The target is a CinA C-terminal domain-containing protein from the Terrabacteria group.

Target sequence: MNKVVELLIKNNKTISTMESCTGGALVNAITNIPGASEVLKFSAVTYSNEYKIKLGVDSKIIDKYTVYSIETADEMSKVISNYTNSNYGVGITGKLSRPDINNPYGEDNLVFVSIYNKDNNKYYHKEIKVDKITREENKNIIIEEIITMLINIIN

Starting binder sequence: QNPYEPLDLEIDGYDLRARQDDDDLNVRVRFADGNLILANVTNPDSDDGAEIDLHTSDGSPIESPEQEAIIREAVRRAVRAFRASRQ

Predicted complex (target, then binder):
């Protein structure tokens, strides 16, 4: 995360985030870095569909694809970028679950990440299968993937 | 037409999804091997003025100029199909 904040400051860019299943782990990782207040202006933890919609996520996208989709993550990343006029928006949605014989699900342990670059209207995607024992470990994996993506994207 | 309604296509073994995003068109290209390329298309309604900007889904560099050229042509075809579906 240090490198991400450094690149944002160097390039005079800002970032905002809309998290769901990660519960604020991304914004926490950002705010742990000195200089974060220069680049991070707003983050939302939209733990319900209602509050995603209130912030501007299109309800028709949620109805068609569910909140467990890259299409919803793209809405989240674009919405938070536009709401704050940030250069980059990050949207995270999905399920943090470990394998369990009592939960036979096809979408369990799958997290969708979208990074939106407002400057050129580009989206970047990652679908992350999480398989660690704790939710905290799984959140850390997601944050590491986002760090890698942001290092590739920020210029 | 609903501006949020995507168009799904198969072109030369690639699965493409084209969707409207403000004034631009976004095209997702999935390869037979599971690799993913994304395109932002500016001026998508222009006959010869549409610009296609390709990138990998995670922001890493595209490694093959030959593959990039093939995908760019598939995206051009998807843009035309999307325009035709909106008439």
């Amino acid at each position: 995360m240090n490198k991400v904040v450094e690149l944002l400051i160097k390039n005079n860019k800002t970032i905002s985030t809309m998290e769901s299943c990660t519960g604020g782990a991304l914004v926490n990782a950002i705010t742990n870095i000195p200089g974060a207040s220069e680049v991070l202006k707003f983050s939302a933890v939209t733990y319900s569909n209602e509050y995603k919609i209130k912030l501007g996520v299109d309800s028709k996208i949620i109805d068609k694809y569910t909140v467990y989709s890259i299409e919803t993550a793209d809405e989240m990343s674009k919405v938070i970028s536009n709401y704050t006029n940030s250069n980059y928006g990050v949207g995270i949605t999905g399920k943090l679950s470990r394998p369990d014989i009592n939960n036979p699900y096809g979408e369990d342990n799958l997290v969708f990440v979208s990074i939106y670059n407002k400057d050129n209207n580009k989206y970047y995607h990652k679908e992350i299968k999480v398989d660690k024992i704790t939710r905290e470990e799984n959140k850390n994996i997601i944050i590491e993937e986002i760090i890698t993506m942001l290092i590739n994207i920020i210029n | 037409q609903n501006p949020y309604e995507p168009l799904d296509l198969e072109i030369d073994g690639y699965d493409l999804r084209a969707r409207q995003d403000d004034d631009d068109l976004n095209v997702r290209v999935r390869f037979a091997d599971g690799n993913l390329i994304l395109a932002n298309v500016t001026n998508p309604d222009s006959d010869d003025g549409a610009e296609i900007d390709l990138h990998t889904s995670d922001g890493s560099p595209i490694e093959s100029p030959e593959q990039e050229a093939i995908i760019r042509e598939a995206v051009r075809r998807a843009v035309r199909a999307f325009r035709a579906s909106r008439q």

All structures and binding effects described here are computed, not measured.

## Mutant 1

What does changing the binder's loop residue serine 57 to glycine do?

Prediction: Affinity is higher. The backbone hydrogen bond to target His125 survives, and although serine's packing there is lost, binder Leu38 gains contact with target Tyr124. Glycine may let the chains settle closer. This mutant becomes the parent sequence.

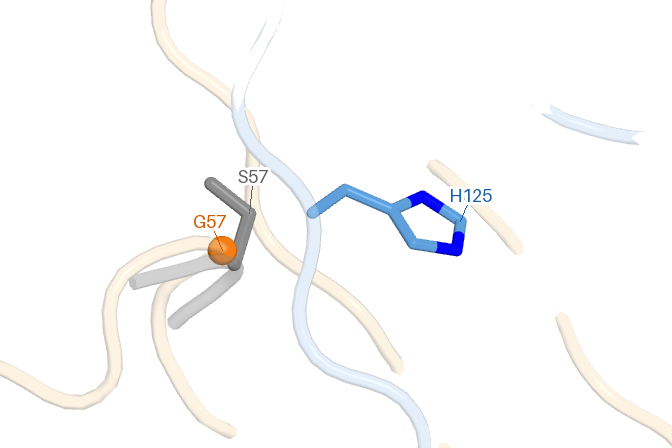
Serine 57 to glycine beside target His125, with the old side chain gray, the new orange and target residues blue. Each close-up shows one of several predicted models, with close polar atoms joined by dashes; the discussion ignores those that don't recur across predictions.

## Mutant 2

What follows from leucine 38 to serine in binder strand 4, with threonine 56 to aspartate in strand 5?

Prediction: Binding is much weaker. Leu38 packed against target Tyr124 and His125, whereas serine only hydrogen-bonds to His125. Position 56 grazes Tyr124 either way. Losing nonpolar cover on the rings is a plausible cause, though neither edit is isolated.

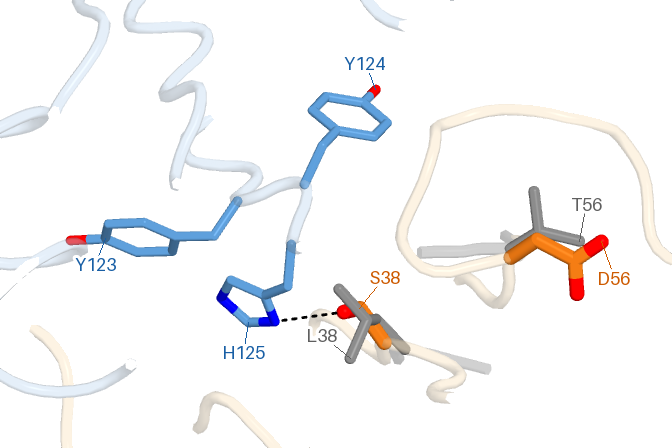
Leucine 38 to serine and threonine 56 to aspartate, with target Tyr123, Tyr124 and His125.

## Mutant 3

How does the binder fare with glycine 57 to glutamate?

Prediction: The loss is large. Gly57 bonded backbone to backbone with target His125, but the mutant has no reliable docked structure. A long, charged side chain may not fit so close to the target's strand.

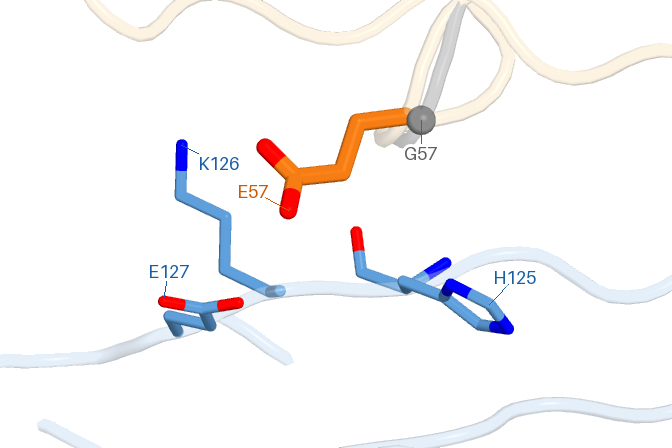
Glycine 57 to glutamate, with target His125, Lys126 and Glu127.

## Mutant 4

What about binder leucine 38 to phenylalanine, plus serine 60 to arginine in a loop?

Prediction: Affinity is far lower. Leu38 lay against target Tyr124 and His125, while Ser60 only brushed target Asn152. Phenylalanine could crowd the rings, but the mutant cannot be placed with confidence, so the cause stays open.

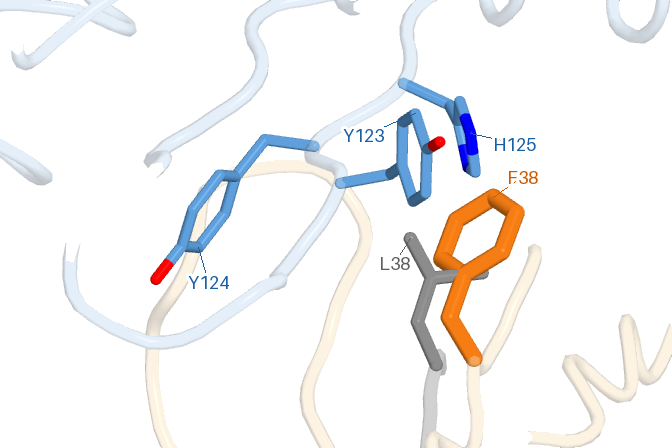
Leucine 38 to phenylalanine, with target Tyr123, Tyr124 and His125.

## Mutant 5

What happens with proline 6 to tyrosine in the binder's N-terminal loop and asparagine 40 to glutamate in strand 4?

Prediction: Binding weakens. Tyr6 extends proline's packing on target Tyr65 to Lys64, but Glu40 loses asparagine's hydrogen bond to the target Asn121 backbone. Binder Asp21 also loses its salt bridge and hydrogen bonds, which may outweigh the new packing.

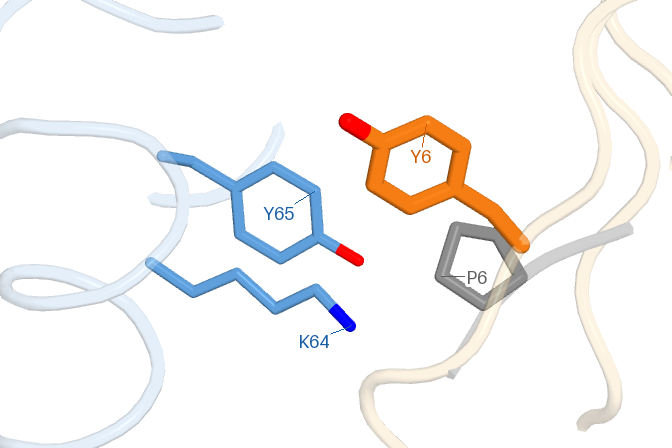
Proline 6 to tyrosine, with target Lys64 and Tyr65.

## Mutant 6

What comes of arginine 17 to lysine in binder strand 2, with aspartate 58 to glutamate in a loop?

Prediction: Affinity is much lower. Arg17 formed a salt bridge with target Glu71, and binder Asp58 a backbone hydrogen bond with target Asn152. No dependable complex emerges although both charges are kept, suggesting that shape matters at one or both sites.

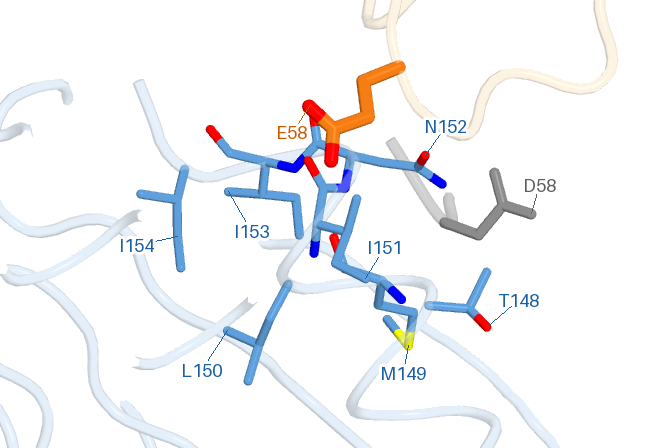
Aspartate 58 to glutamate, laid onto the parent's pose, with target Thr148 through Ile154.

## Mutant 7

How does the binder respond to aspartate 21 to valine in strand 2 and glycine 57 to alanine?

Prediction: The result is a loss. Asp21 made a salt bridge with target Lys78 and hydrogen bonds to Asn121 and Tyr123; nonpolar valine merely skims Tyr123. Ala57 keeps the backbone bond to target His125, so position 21 is the likelier, though unproven, cause.

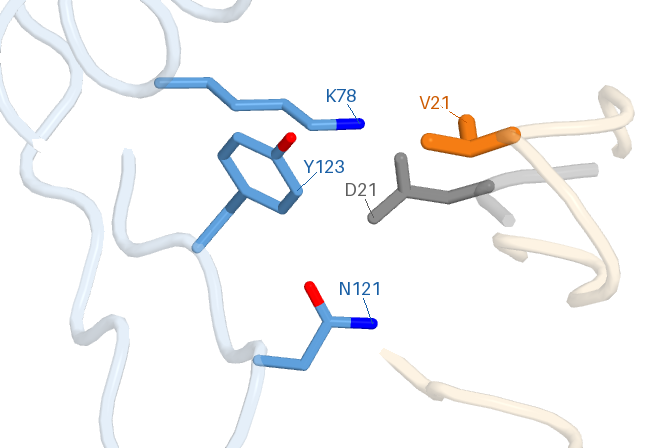
Aspartate 21 to valine, with target Lys78, Asn121 and Tyr123.

## Mutant 8

What does binder aspartate 21 to lysine do?

Prediction: Affinity is lower. Lysine still packs on target Tyr123 but loses aspartate's salt bridge and hydrogen bonds. Beside the positive target Lys78, a short acidic side chain appears the better match.

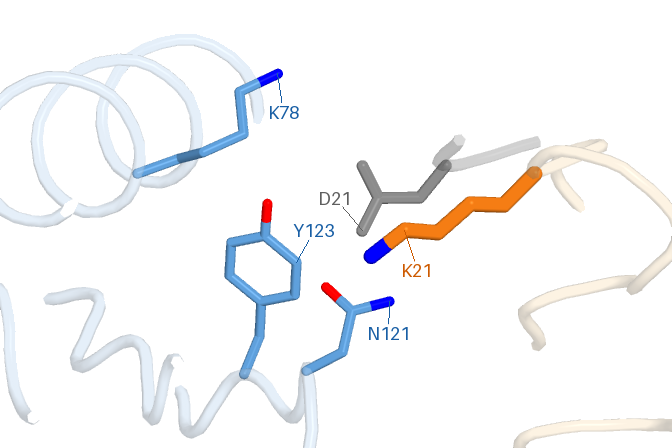
Aspartate 21 to lysine, with target Lys78, Asn121 and Tyr123.

## Mutant 9

What results from asparagine 26 to glutamine in binder strand 3, with asparagine 40 to histidine?

Prediction: Binding strengthens. The longer Gln26 keeps its packing on target Tyr123 and reaches the Asn121 backbone, which Asn40 used to bond. His40 now hydrogen-bonds to the target Asn120 backbone and to Asn121, against which it also packs. The pair seems to grip this region more fully, and both edits enter the parent sequence.

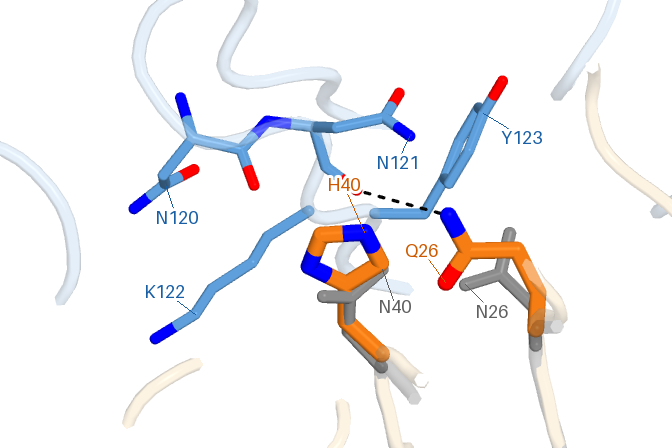
Asparagine 26 to glutamine and asparagine 40 to histidine, with target Asn120, Asn121, Lys122 and Tyr123.

## Mutant 10

What is the effect of asparagine 2 to aspartate and proline 6 to alanine in the binder's N-terminal loop?

Prediction: They bring a gain. Asn2 had no lasting contact, but Asp2 forms a salt bridge with target Lys64. Ala6 trades proline's packing on target Tyr65 for a backbone hydrogen bond, and binder Tyr4 picks up target Asp58 and Lys60. Either edit could be responsible, and both join the parent sequence.

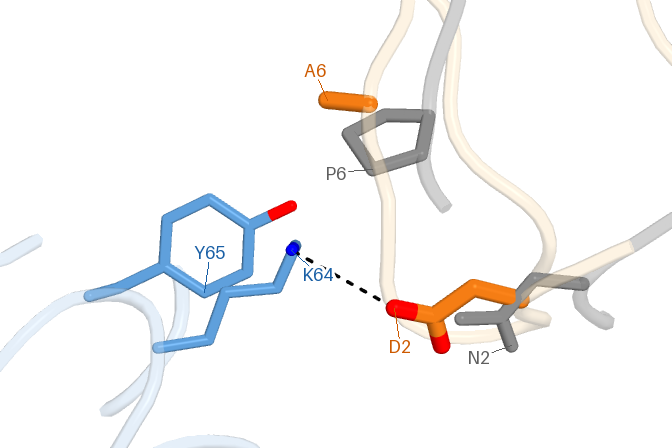
Asparagine 2 to aspartate and proline 6 to alanine, with target Lys64 and Tyr65.

## Mutant 11

What if binder leucine 38 to histidine is paired with histidine 55 to threonine in strand 5?

Prediction: Binding weakens greatly. His38 stays on target His125 but shifts from Tyr124 to Tyr123. Thr55 retains contact with Tyr124, yet lacks histidine's packing on target Lys122 and its hydrogen bond to the Tyr123 backbone. Both edits may loosen the hold on this strand.

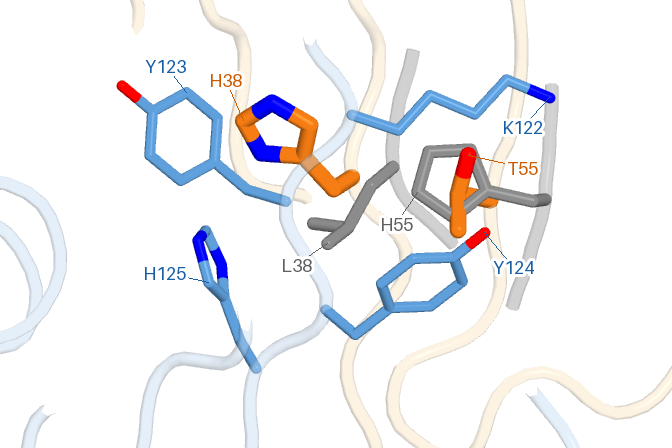
Leucine 38 to histidine and histidine 55 to threonine, with target Lys122, Tyr123, Tyr124 and His125.

## Mutant 12

How do arginine 30 to tyrosine, in binder strand 3, and aspartate 58 to asparagine affect binding?

Prediction: Affinity is far lower. Tyr30 gives up arginine's salt bridge with target Glu127 and finds no stable partner. Asn58 preserves the backbone bond to target Asn152. Each edit removes a charge, and their effects cannot be separated.

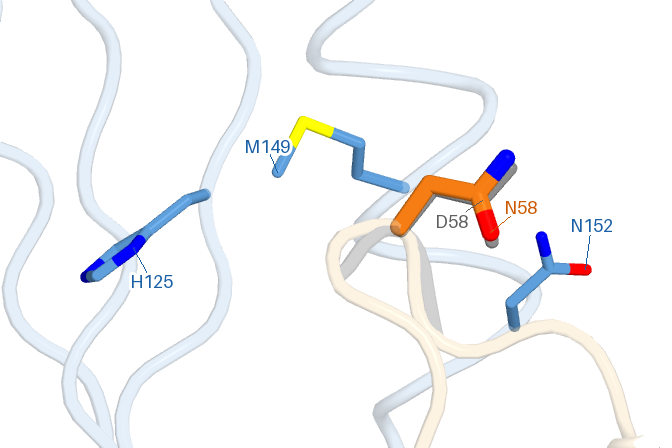
Aspartate 58 to asparagine, with target His125, Met149 and Asn152.

## Mutant 13

What happens when the binder takes alanine 6 to phenylalanine and aspartate 21 to tyrosine?

Prediction: A large loss follows. Phe6 packs on target Lys64 and Tyr65 in place of alanine's backbone bond. Tyr21 hydrogen-bonds to target Asp74 but gives up the Lys78 salt bridge, and binder Gln26 loses its contacts. Added bulk apparently cannot replace these polar links.

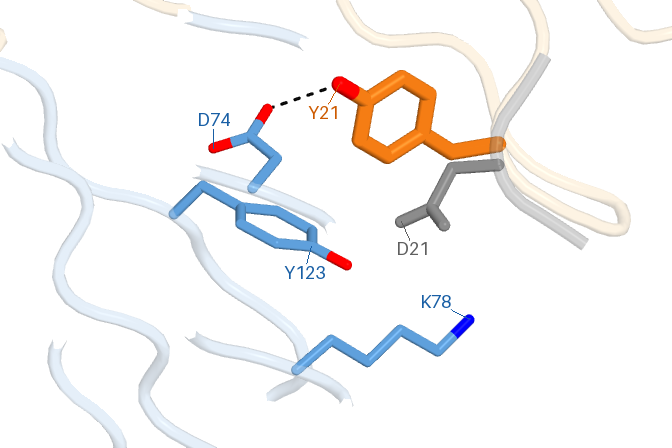
Aspartate 21 to tyrosine, with target Asp74, Lys78 and Tyr123.

## Mutant 14

What about alanine 6 to glutamate, with aspartate 22 to glycine in another binder loop?

Prediction: Binding is weaker. Glu6 forms a salt bridge with target Lys64 and hydrogen-bonds to Tyr65, but sits near the like-charged target Glu71, and binder Asp2 loses Lys64. Gly22 forfeits aspartate's salt bridge with target Lys78. Either edit could contribute.

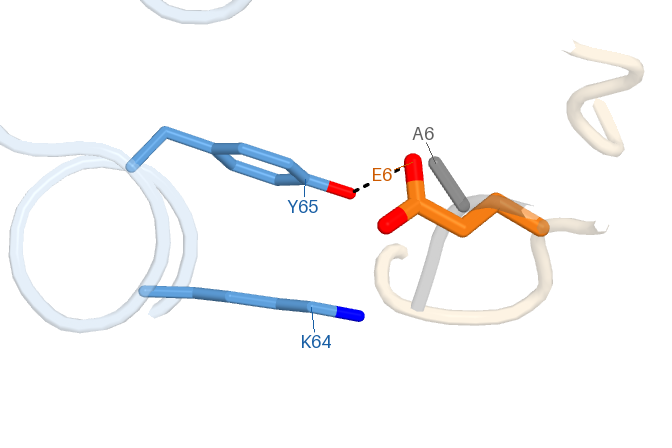
Alanine 6 to glutamate, with target Lys64 and Tyr65.

## Mutant 15

What does binder alanine 6 to glutamate do alone?

Prediction: Affinity is lower. Glu6 again engages target Lys64 and Tyr65, while binder Asp2 loses its salt bridge and binder Tyr4 its backbone bond to Tyr65. The new side chain seems to displace its neighbors' contacts instead of adding to them.

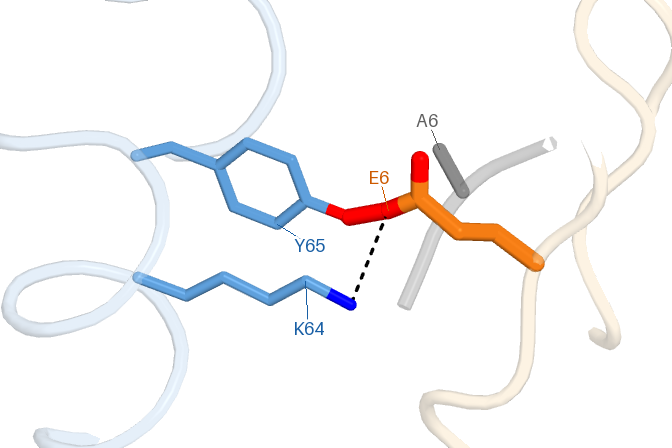
Alanine 6 to glutamate as a single edit, with target Lys64 and Tyr65.

## Mutant 16

How does the binder fare with aspartate 58 to threonine?

Prediction: Binding is much weaker, and no trustworthy arrangement of the chains is found. Binder Asp58 bonded to target Asn152 through a backbone hydrogen bond, which alone does not explain the loss. Aspartate may help shape this loop.

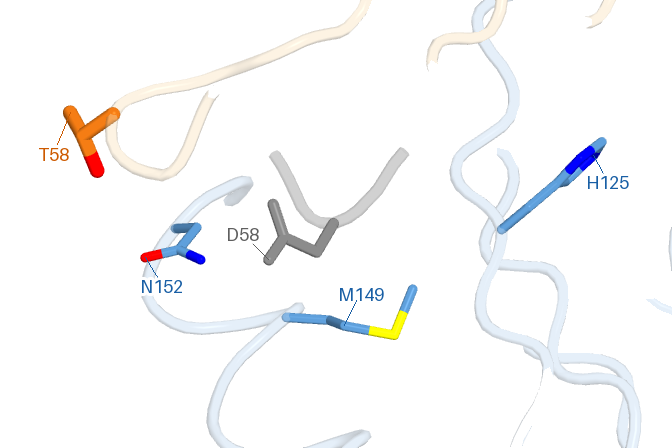
Aspartate 58 to threonine, laid onto the parent's pose, with target His125, Met149 and Asn152.

## The resulting design

Mutant 10 is the best overall, carrying Asp2, Ala6, Gln26, His40 and Gly57. Its predicted affinity is far higher than the starting binder's, and its interface is modelled with confidence.

Final binder sequence: QDPYEALDLEIDGYDLRARQDDDDLQVRVRFADGNLILAHVTNPDSDDGAEIDLHTGDGSPIESPEQEAIIREAVRRAVRAFRASRQ

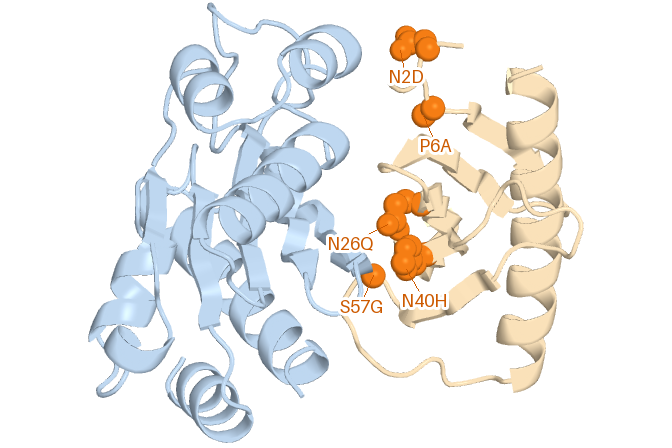
The final complex, with the target pale blue, the binder pale orange and side chains that differ from the start as orange spheres.

## What this target wants

Along the target's strand from Asn121 to His125, the predictions favor close packing and backbone hydrogen bonds. The binder supplies these through a minimal Gly57, a nonpolar Leu38 and His55, with the polar Gln26 and His40 at the Asn121 end.

Around this strand, they favor matched charges: binder Asp21 and Asp22 for target Lys78, Asp2 for Lys64, Asp53 for Lys122, and arginines 17, 19 and 30 for Glu71, Asp74 and Glu127. A small Ala6 suits target Tyr65, and binder position 58 does best as aspartate.

The clearest things to avoid are glutamate at binder position 6 or 57, lysine at 21 and threonine at 58, each a predicted loss on its own. Aromatic residues at 6 or 21 and replacements for Leu38 also look unfavorable, though they appear only alongside other edits.